Substitutions in a minibinder against a phosphohistidine phosphatase

The target is a phosphohistidine phosphatase from the Bacteroidota/Chlorobiota group.

Target sequence: MKKLIVLRHSKSSWKDHSLLDYERPLNKRGNTDGKKMSKFIRKFISSVDLLISSSSERTRLTSQYFQNEIEFKNSFFTKKLYHASSKEIIKNLCGIESKVKSVLLVGHNPGITEFINKTSEINIFNLPTTGIVIINYPIKSWSELDIKIGSVELIKFPKEI

Starting binder: MDEFKYSLDFDDLISFKFKKGTSGLRRLAKIIYDENKADGDPDFTYETFEEFFEAVEEYLEQF

Predicted complex (target, then binder):
Amino acid sequence: MKKLIVLRHSKSSWKDHSLLDYERPLNKRGNTDGKKMSKFIRKFISSVDLLISSSSERTRLTSQYFQNEIEFKNSFFTKKLYHASSKEIIKNLCGIESKVKSVLLVGHNPGITEFINKTSEINIFNLPTTGIVIINYPIKSWSELDIKIGSVELIKFPKEI
Amino acid sequence: MDEFKYSLDFDDLISFKFKKGTSGLRRLAKIIYDENKADGDPDFTYETFEEFFEAVEEYLEQF
């Protein structure tokens, strides 16, 4: 059994018009939601084996809220997940070592929404900013991720708490 | 469509591969604009939707 926590970055800022999209940080609501959602998830999950995230500023800053509340054995940030398709997300997750049992994935739409719909029992139109879906896959190795449909343990959005 | 009642961000606009100025792109960008205005963030300084939409179009050129 493998557990995947899927997280979309928090709401981004438009304050500094000179920044590239890769560089845009969180806005006020984004910071509020990141703090709120990380404290909520801590009630159910105290430690995770691996954080894997897009390396964009907004995904890094969102990840920091969760790193402050939850213990991660390892963290990995990569540009390969920056606006990654669902196929590219699967490819990156399939390479994770079998000893890793739980993963927090931080990424971008539409890839993470499409990934959830392809690999789990649910079909959602859109994962909102700071939205979380927890999926349990009946697999022994992450290389099997694309073969079996995961069951959804939790769906939670900032506006619900 | 009520499916857009949840929080949106710029990456939702990239996904649709809209041409500049299409009604679909404008509609989604308007949702983002309205959410930012309703949030009252002093750092969101666009006075009109059209100013915001021009910035959206410039960002989309990066993709």

Nothing here is measured: all structures and binding effects are computational predictions.

1. Problem: Is D11I predicted to improve the starting binder? Solution: No, it is far worse. Binder Asp11, in helix 2, forms a salt bridge with target Arg8, hydrogen-bonds to His9 and the Asn109 backbone, and packs against His108 and Asn109. With isoleucine, the model cannot place the binder reliably. This polar site probably needs the carboxylate.

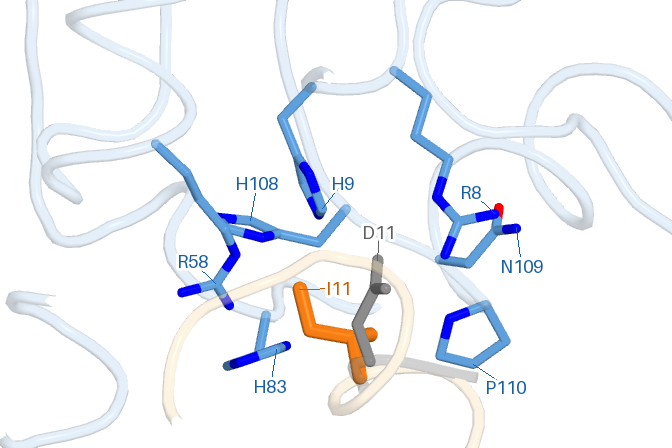
D11I laid onto the earlier pose, with the old side chain gray, the new one orange and target residues, including Arg8, His9 and Asn109, blue. In every panel, a dashed line is a polar contact in that particular model; the text goes by what most predictions agree on, which may be fewer bonds.

2. Problem: Does F63W weaken or strengthen the modelled grip? Solution: It weakens it. Phe63, the binder's last residue, rests against target Asp21, Tyr82 and His83, whereas tryptophan keeps only His83. Other contacts shift too: binder Phe16 reaches target Phe125, while binder Ile14 leaves His83. The larger ring seems to fit poorly.

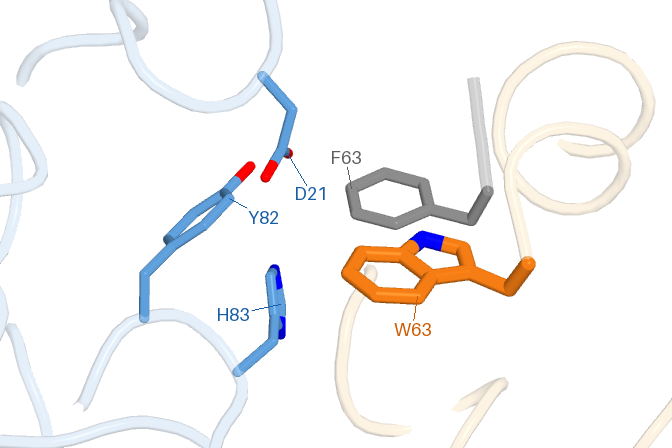
F63W beside target Asp21, Tyr82 and His83.

3. Problem: Can the F63Y variant out-bind the current lead, still the starting design? Solution: No, it is predicted to fall short. Tyrosine keeps target Asp21 but loses Tyr82 and His83. Since both enlarged, more polar rings lose packing, the site appears to prefer plain phenylalanine.

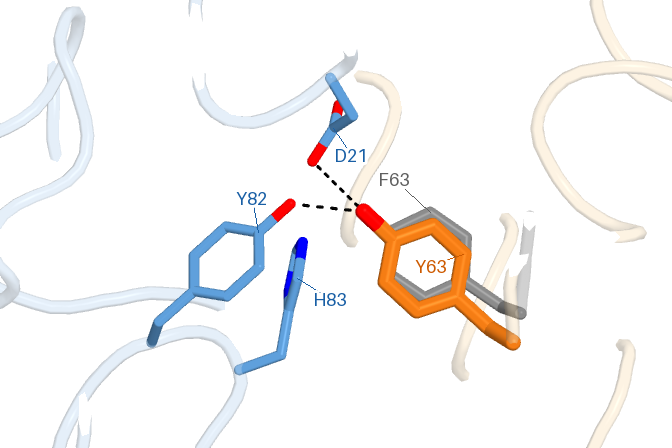
F63Y with target Asp21, Tyr82 and His83.

4. Problem: Is the D12M variant at least as good as the current lead? Solution: No, it falls far short in the prediction. Binder Asp12, in helix 2, forms a salt bridge with target Arg8 and a hydrogen bond with Asn109. Neutral methionine cannot supply that charge pairing, which may be why no dependable binding position emerges.

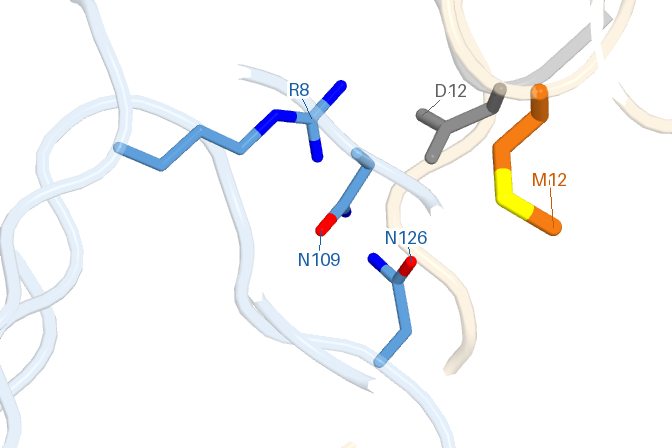
D12M near target Arg8, Asn109 and Asn126.

5. Problem: Does F44L leave predicted binding unchanged? Solution: No, binding goes down. Phe44, in a binder loop, packs against target Trp14, and with leucine the arrangement of the complex becomes uncertain. Leucine is also hydrophobic, so the size or flat face of the ring probably matters.

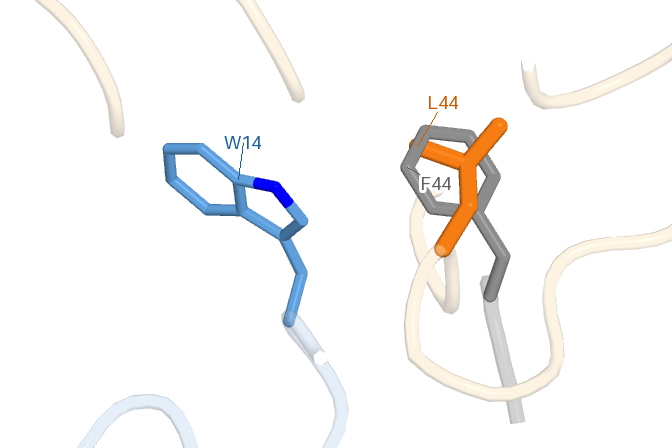
F44L laid onto the earlier pose, beside target Trp14.

6. Problem: If we swap in D12F, does the modelled binder hold on any differently? Solution: Yes, it holds far less well. Phenylalanine cannot reproduce the bonds from binder Asp12 to target Arg8 and Asn109, and the placement is again unreliable. A flexible and an aromatic replacement fare similarly, pointing to the lost carboxylate as the likely cause.

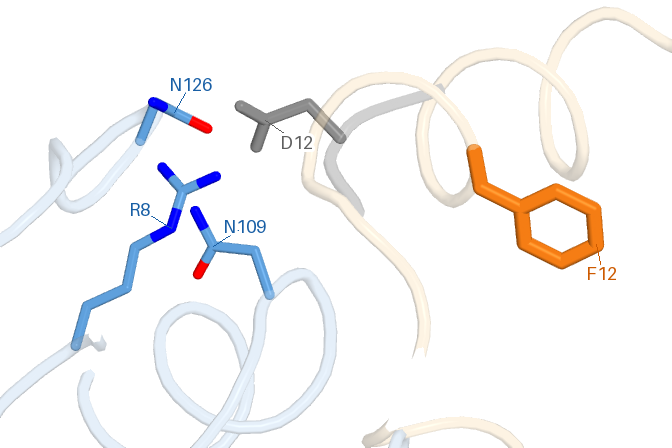
D12F laid onto the earlier pose, near target Arg8, Asn109 and Asn126.

7. Problem: Does Y59K make a better binder? Solution: Yes, the prediction improves, and this variant becomes the current lead. Binder Tyr59, in helix 4, packs against target Trp14, Asp21 and Arg24 and hydrogen-bonds to the Leu19 backbone. Lysine keeps the Trp14 and Leu19 contacts, and the backbone of binder Ser7 gains a hydrogen bond to target Arg8. Reduced packing does not explain the gain, but a flexible, positive side chain may suit the nearby backbone carbonyls and acidic Asp21.

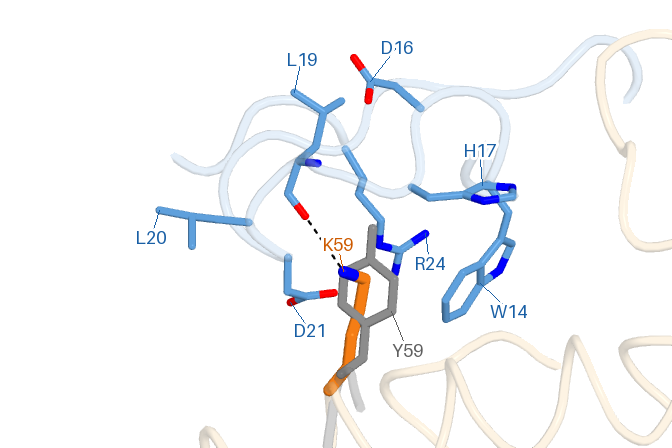
Y59K among target Trp14, Leu19, Asp21 and Arg24.

8. Problem: Does Y46F loosen or tighten the computed grip? Solution: It tightens it, and joins Y59K in the current lead. Before the substitution, binder loop residue Tyr46 packs only against target His17, while phenylalanine reaches Trp14 as well. Removing the hydroxyl may let the ring settle between them. Binder Phe4, Lys5 and Tyr6 also gain contacts, although Ser7 loses its bond to target Arg8.

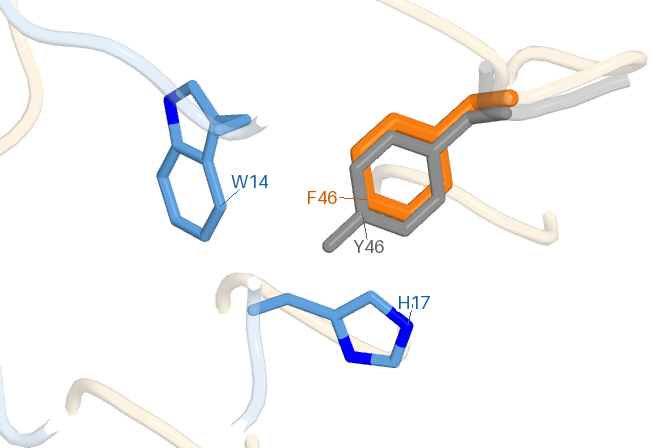
Y46F beside target Trp14 and His17.

9. Problem: Can the D2E variant out-bind the current lead? Solution: No, the prediction is about a tie, so Asp2 stays. At this position in binder helix 1, neither acid makes lasting contact with the target. An extra methylene has little to act on.

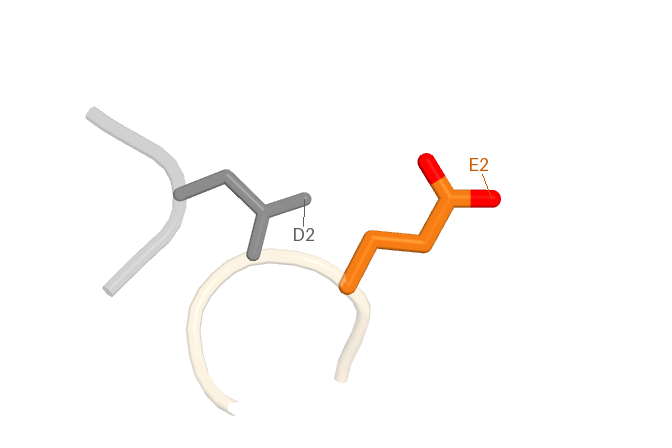
D2E with the old binder laid onto the new pose and no target residue close enough to draw.

10. Problem: Does the Y6N variant clear the bar set by the current lead? Solution: It roughly matches it in the prediction, and Tyr6 is retained. Both side chains pack against target Pro128 and Phe157 from binder helix 1. Asparagine is much smaller, so the ring appears dispensable in this design.

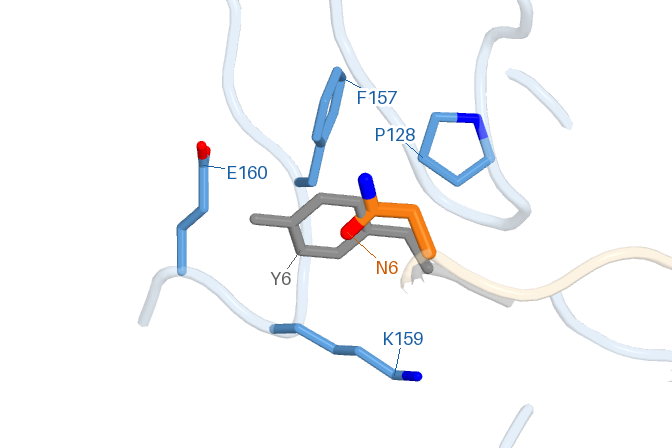
Y6N near target Pro128 and Phe157.

11. Problem: Does Q62E leave computed binding unchanged? Solution: No, binding goes up, and the substitution enters the current lead. Binder Gln62, in helix 4, only grazes target Asp21. Glutamate packs against Leu20 and Asp21 and hydrogen-bonds to the Asp21 backbone. An acid beside an acid looks unpromising, but a carboxylate is a good acceptor for a backbone NH, which probably outweighs the repulsion.

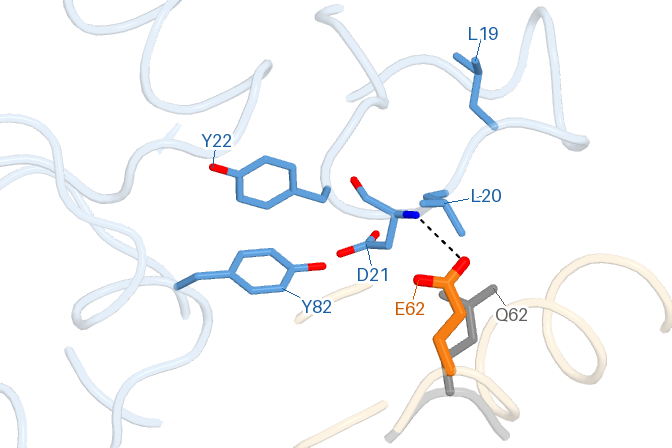
Q62E beside target Leu20 and Asp21.

12. Problem: With S7G swapped in, does the binder hold on any differently? Solution: Yes, it is predicted to hold better, and Gly7 joins the current lead. Binder Ser7, in helix 1, hydrogen-bonds to target Arg29 and Thr129 and packs against Pro128. Glycine keeps the backbone-to-backbone bond with Thr129 and adds one from its backbone to target Arg8. Binder Glu3 and Phe4 gain packing on target Phe157 and Asn126, respectively, though Glu3 nears like-charged Glu160 and binder Glu35 loses its salt bridge to target Lys11. Having no side chain may let the main chain sit more favorably.

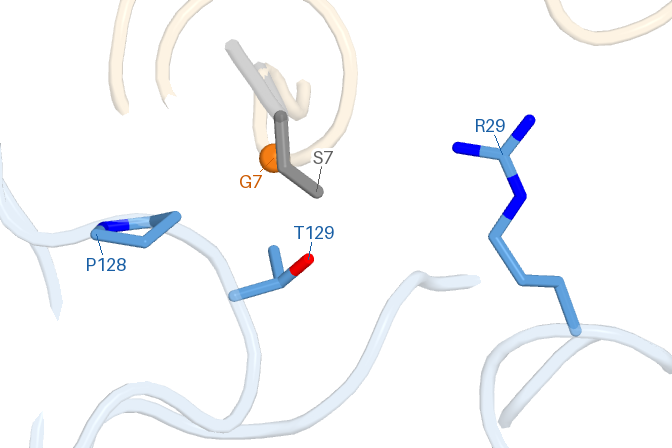
S7G near target Arg29, Pro128 and Thr129.

13. Problem: Does E62R make a better binder? Solution: No, a worse one is predicted. Binder Glu62 packs against target Leu20 and Asp21 and bonds to the Asp21 backbone, but arginine merely brushes Leu20. Despite its opposite charge, it forms no salt bridge with Asp21. This supports the inference that the site wants a strong hydrogen-bond acceptor.

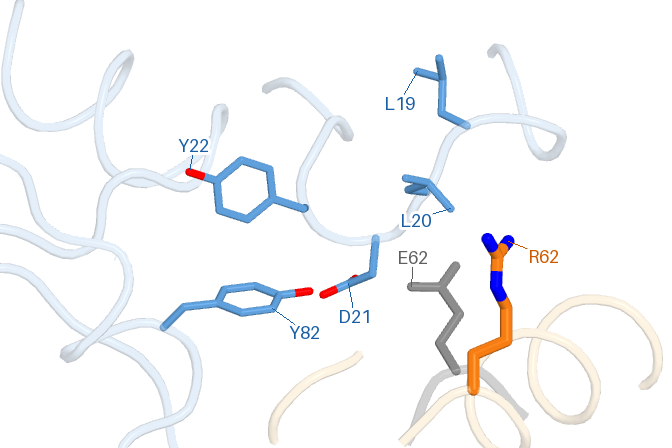
E62R with target Leu20 and Asp21.

14. Problem: Does G7E weaken or strengthen the predicted grip? Solution: It weakens it greatly. Glutamate gains a salt bridge with target Arg29 and a hydrogen bond with Thr129, but gives up the backbone bonds from binder Gly7 to target Arg8 and Thr129. Binder Glu3 and Phe4 also lose their recently gained packing. Considering glycine, serine and glutamate together, main-chain fit seems more valuable here than side-chain bonds.

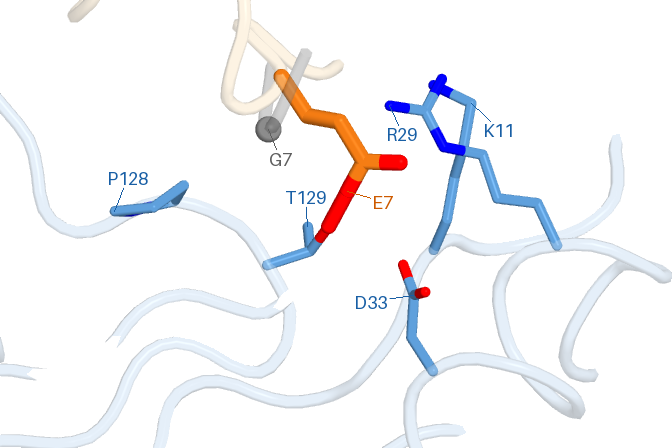
G7E near target Arg29, Pro128 and Thr129.

15. Problem: Can the L8K variant out-bind the current lead? Solution: No, it is predicted to fall far short. Binder Leu8, in the loop between helices 1 and 2, hydrogen-bonds through its backbone to target Lys11. With lysine, the model settles on no trustworthy complex. Lysine has the same backbone, so that contact does not explain the drop. Positive charge near target Arg8, or lost hydrophobic support for the loop, might.

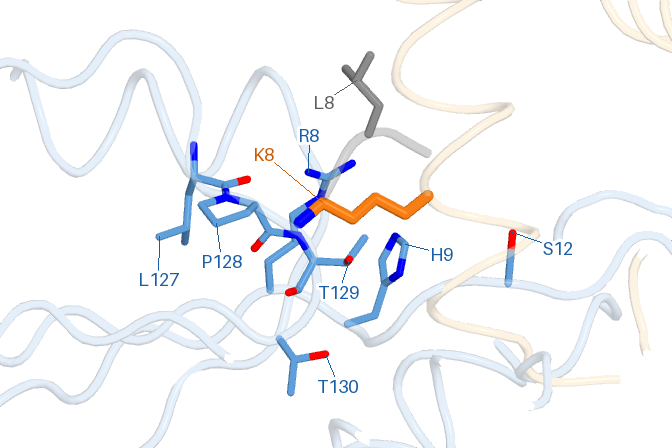
L8K laid onto the earlier pose, near target Arg8, His9 and Thr129.

16. Problem: Is the K59F variant at least as good as the current lead? Solution: No, its predicted binding is far worse. In the current lead, binder Lys59 packs against target Trp14, Asp21 and Arg24 and hydrogen-bonds to the backbones of His17 and Leu19. Phenylalanine keeps only the Asp21 packing, and binder Phe10 loses its own contact with that residue. Lysine and tyrosine can both donate hydrogen bonds, while phenylalanine cannot, which likely accounts for much of the loss.

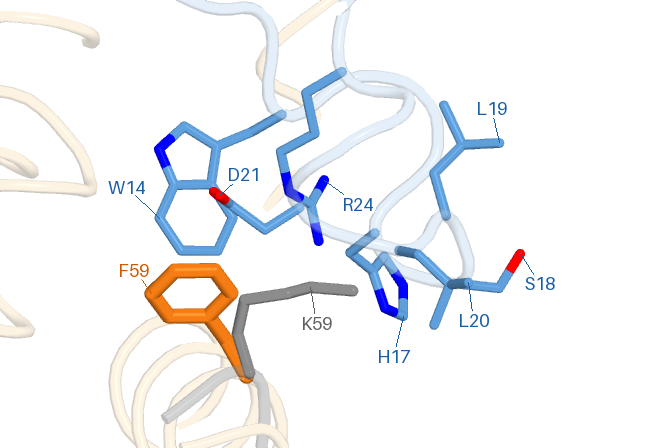
K59F among target Trp14, His17, Leu19, Asp21 and Arg24.

The best design overall is S7G+Y46F+Y59K+Q62E. It is predicted to be far better than the starting binder, with a confidently modelled interface.

Final binder: MDEFKYGLDFDDLISFKFKKGTSGLRRLAKIIYDENKADGDPDFTFETFEEFFEAVEEKLEEF

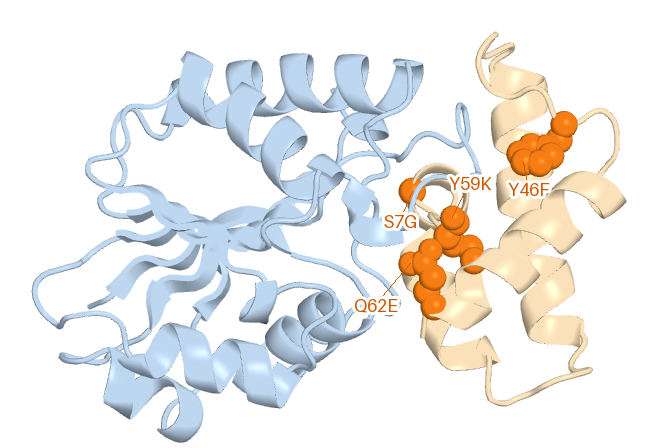
The whole final complex, with the target pale blue, the binder pale orange and the side chains that differ from the start as orange spheres.

The predictions favor a binder that presents Asp11 and Asp12 to the polar site around target Arg8 and Asn109, and hydrophobic replacements at either position are very costly. Just upstream, they favor Gly7, whose backbone bonds to target Arg8 and Thr129, and keeping Leu8. Binder positions 2 and 6 tolerate the substitutions tried.

Around target Trp14, the predictions favor phenylalanine at binder positions 44 and 46. Along the target stretch from His17 to Asp21, they favor side chains that bond to the backbone: a flexible donor, Lys59, and an acceptor, Glu62. Binder Phe63 suits the patch formed by target Asp21, Tyr82 and His83.

In the binder, the models argue against glutamate at 7, lysine at 8, leucine at 44, phenylalanine at 59, arginine at 62 and larger rings at 63. In particular, they do not reward chasing an opposite charge at the expense of backbone hydrogen bonds.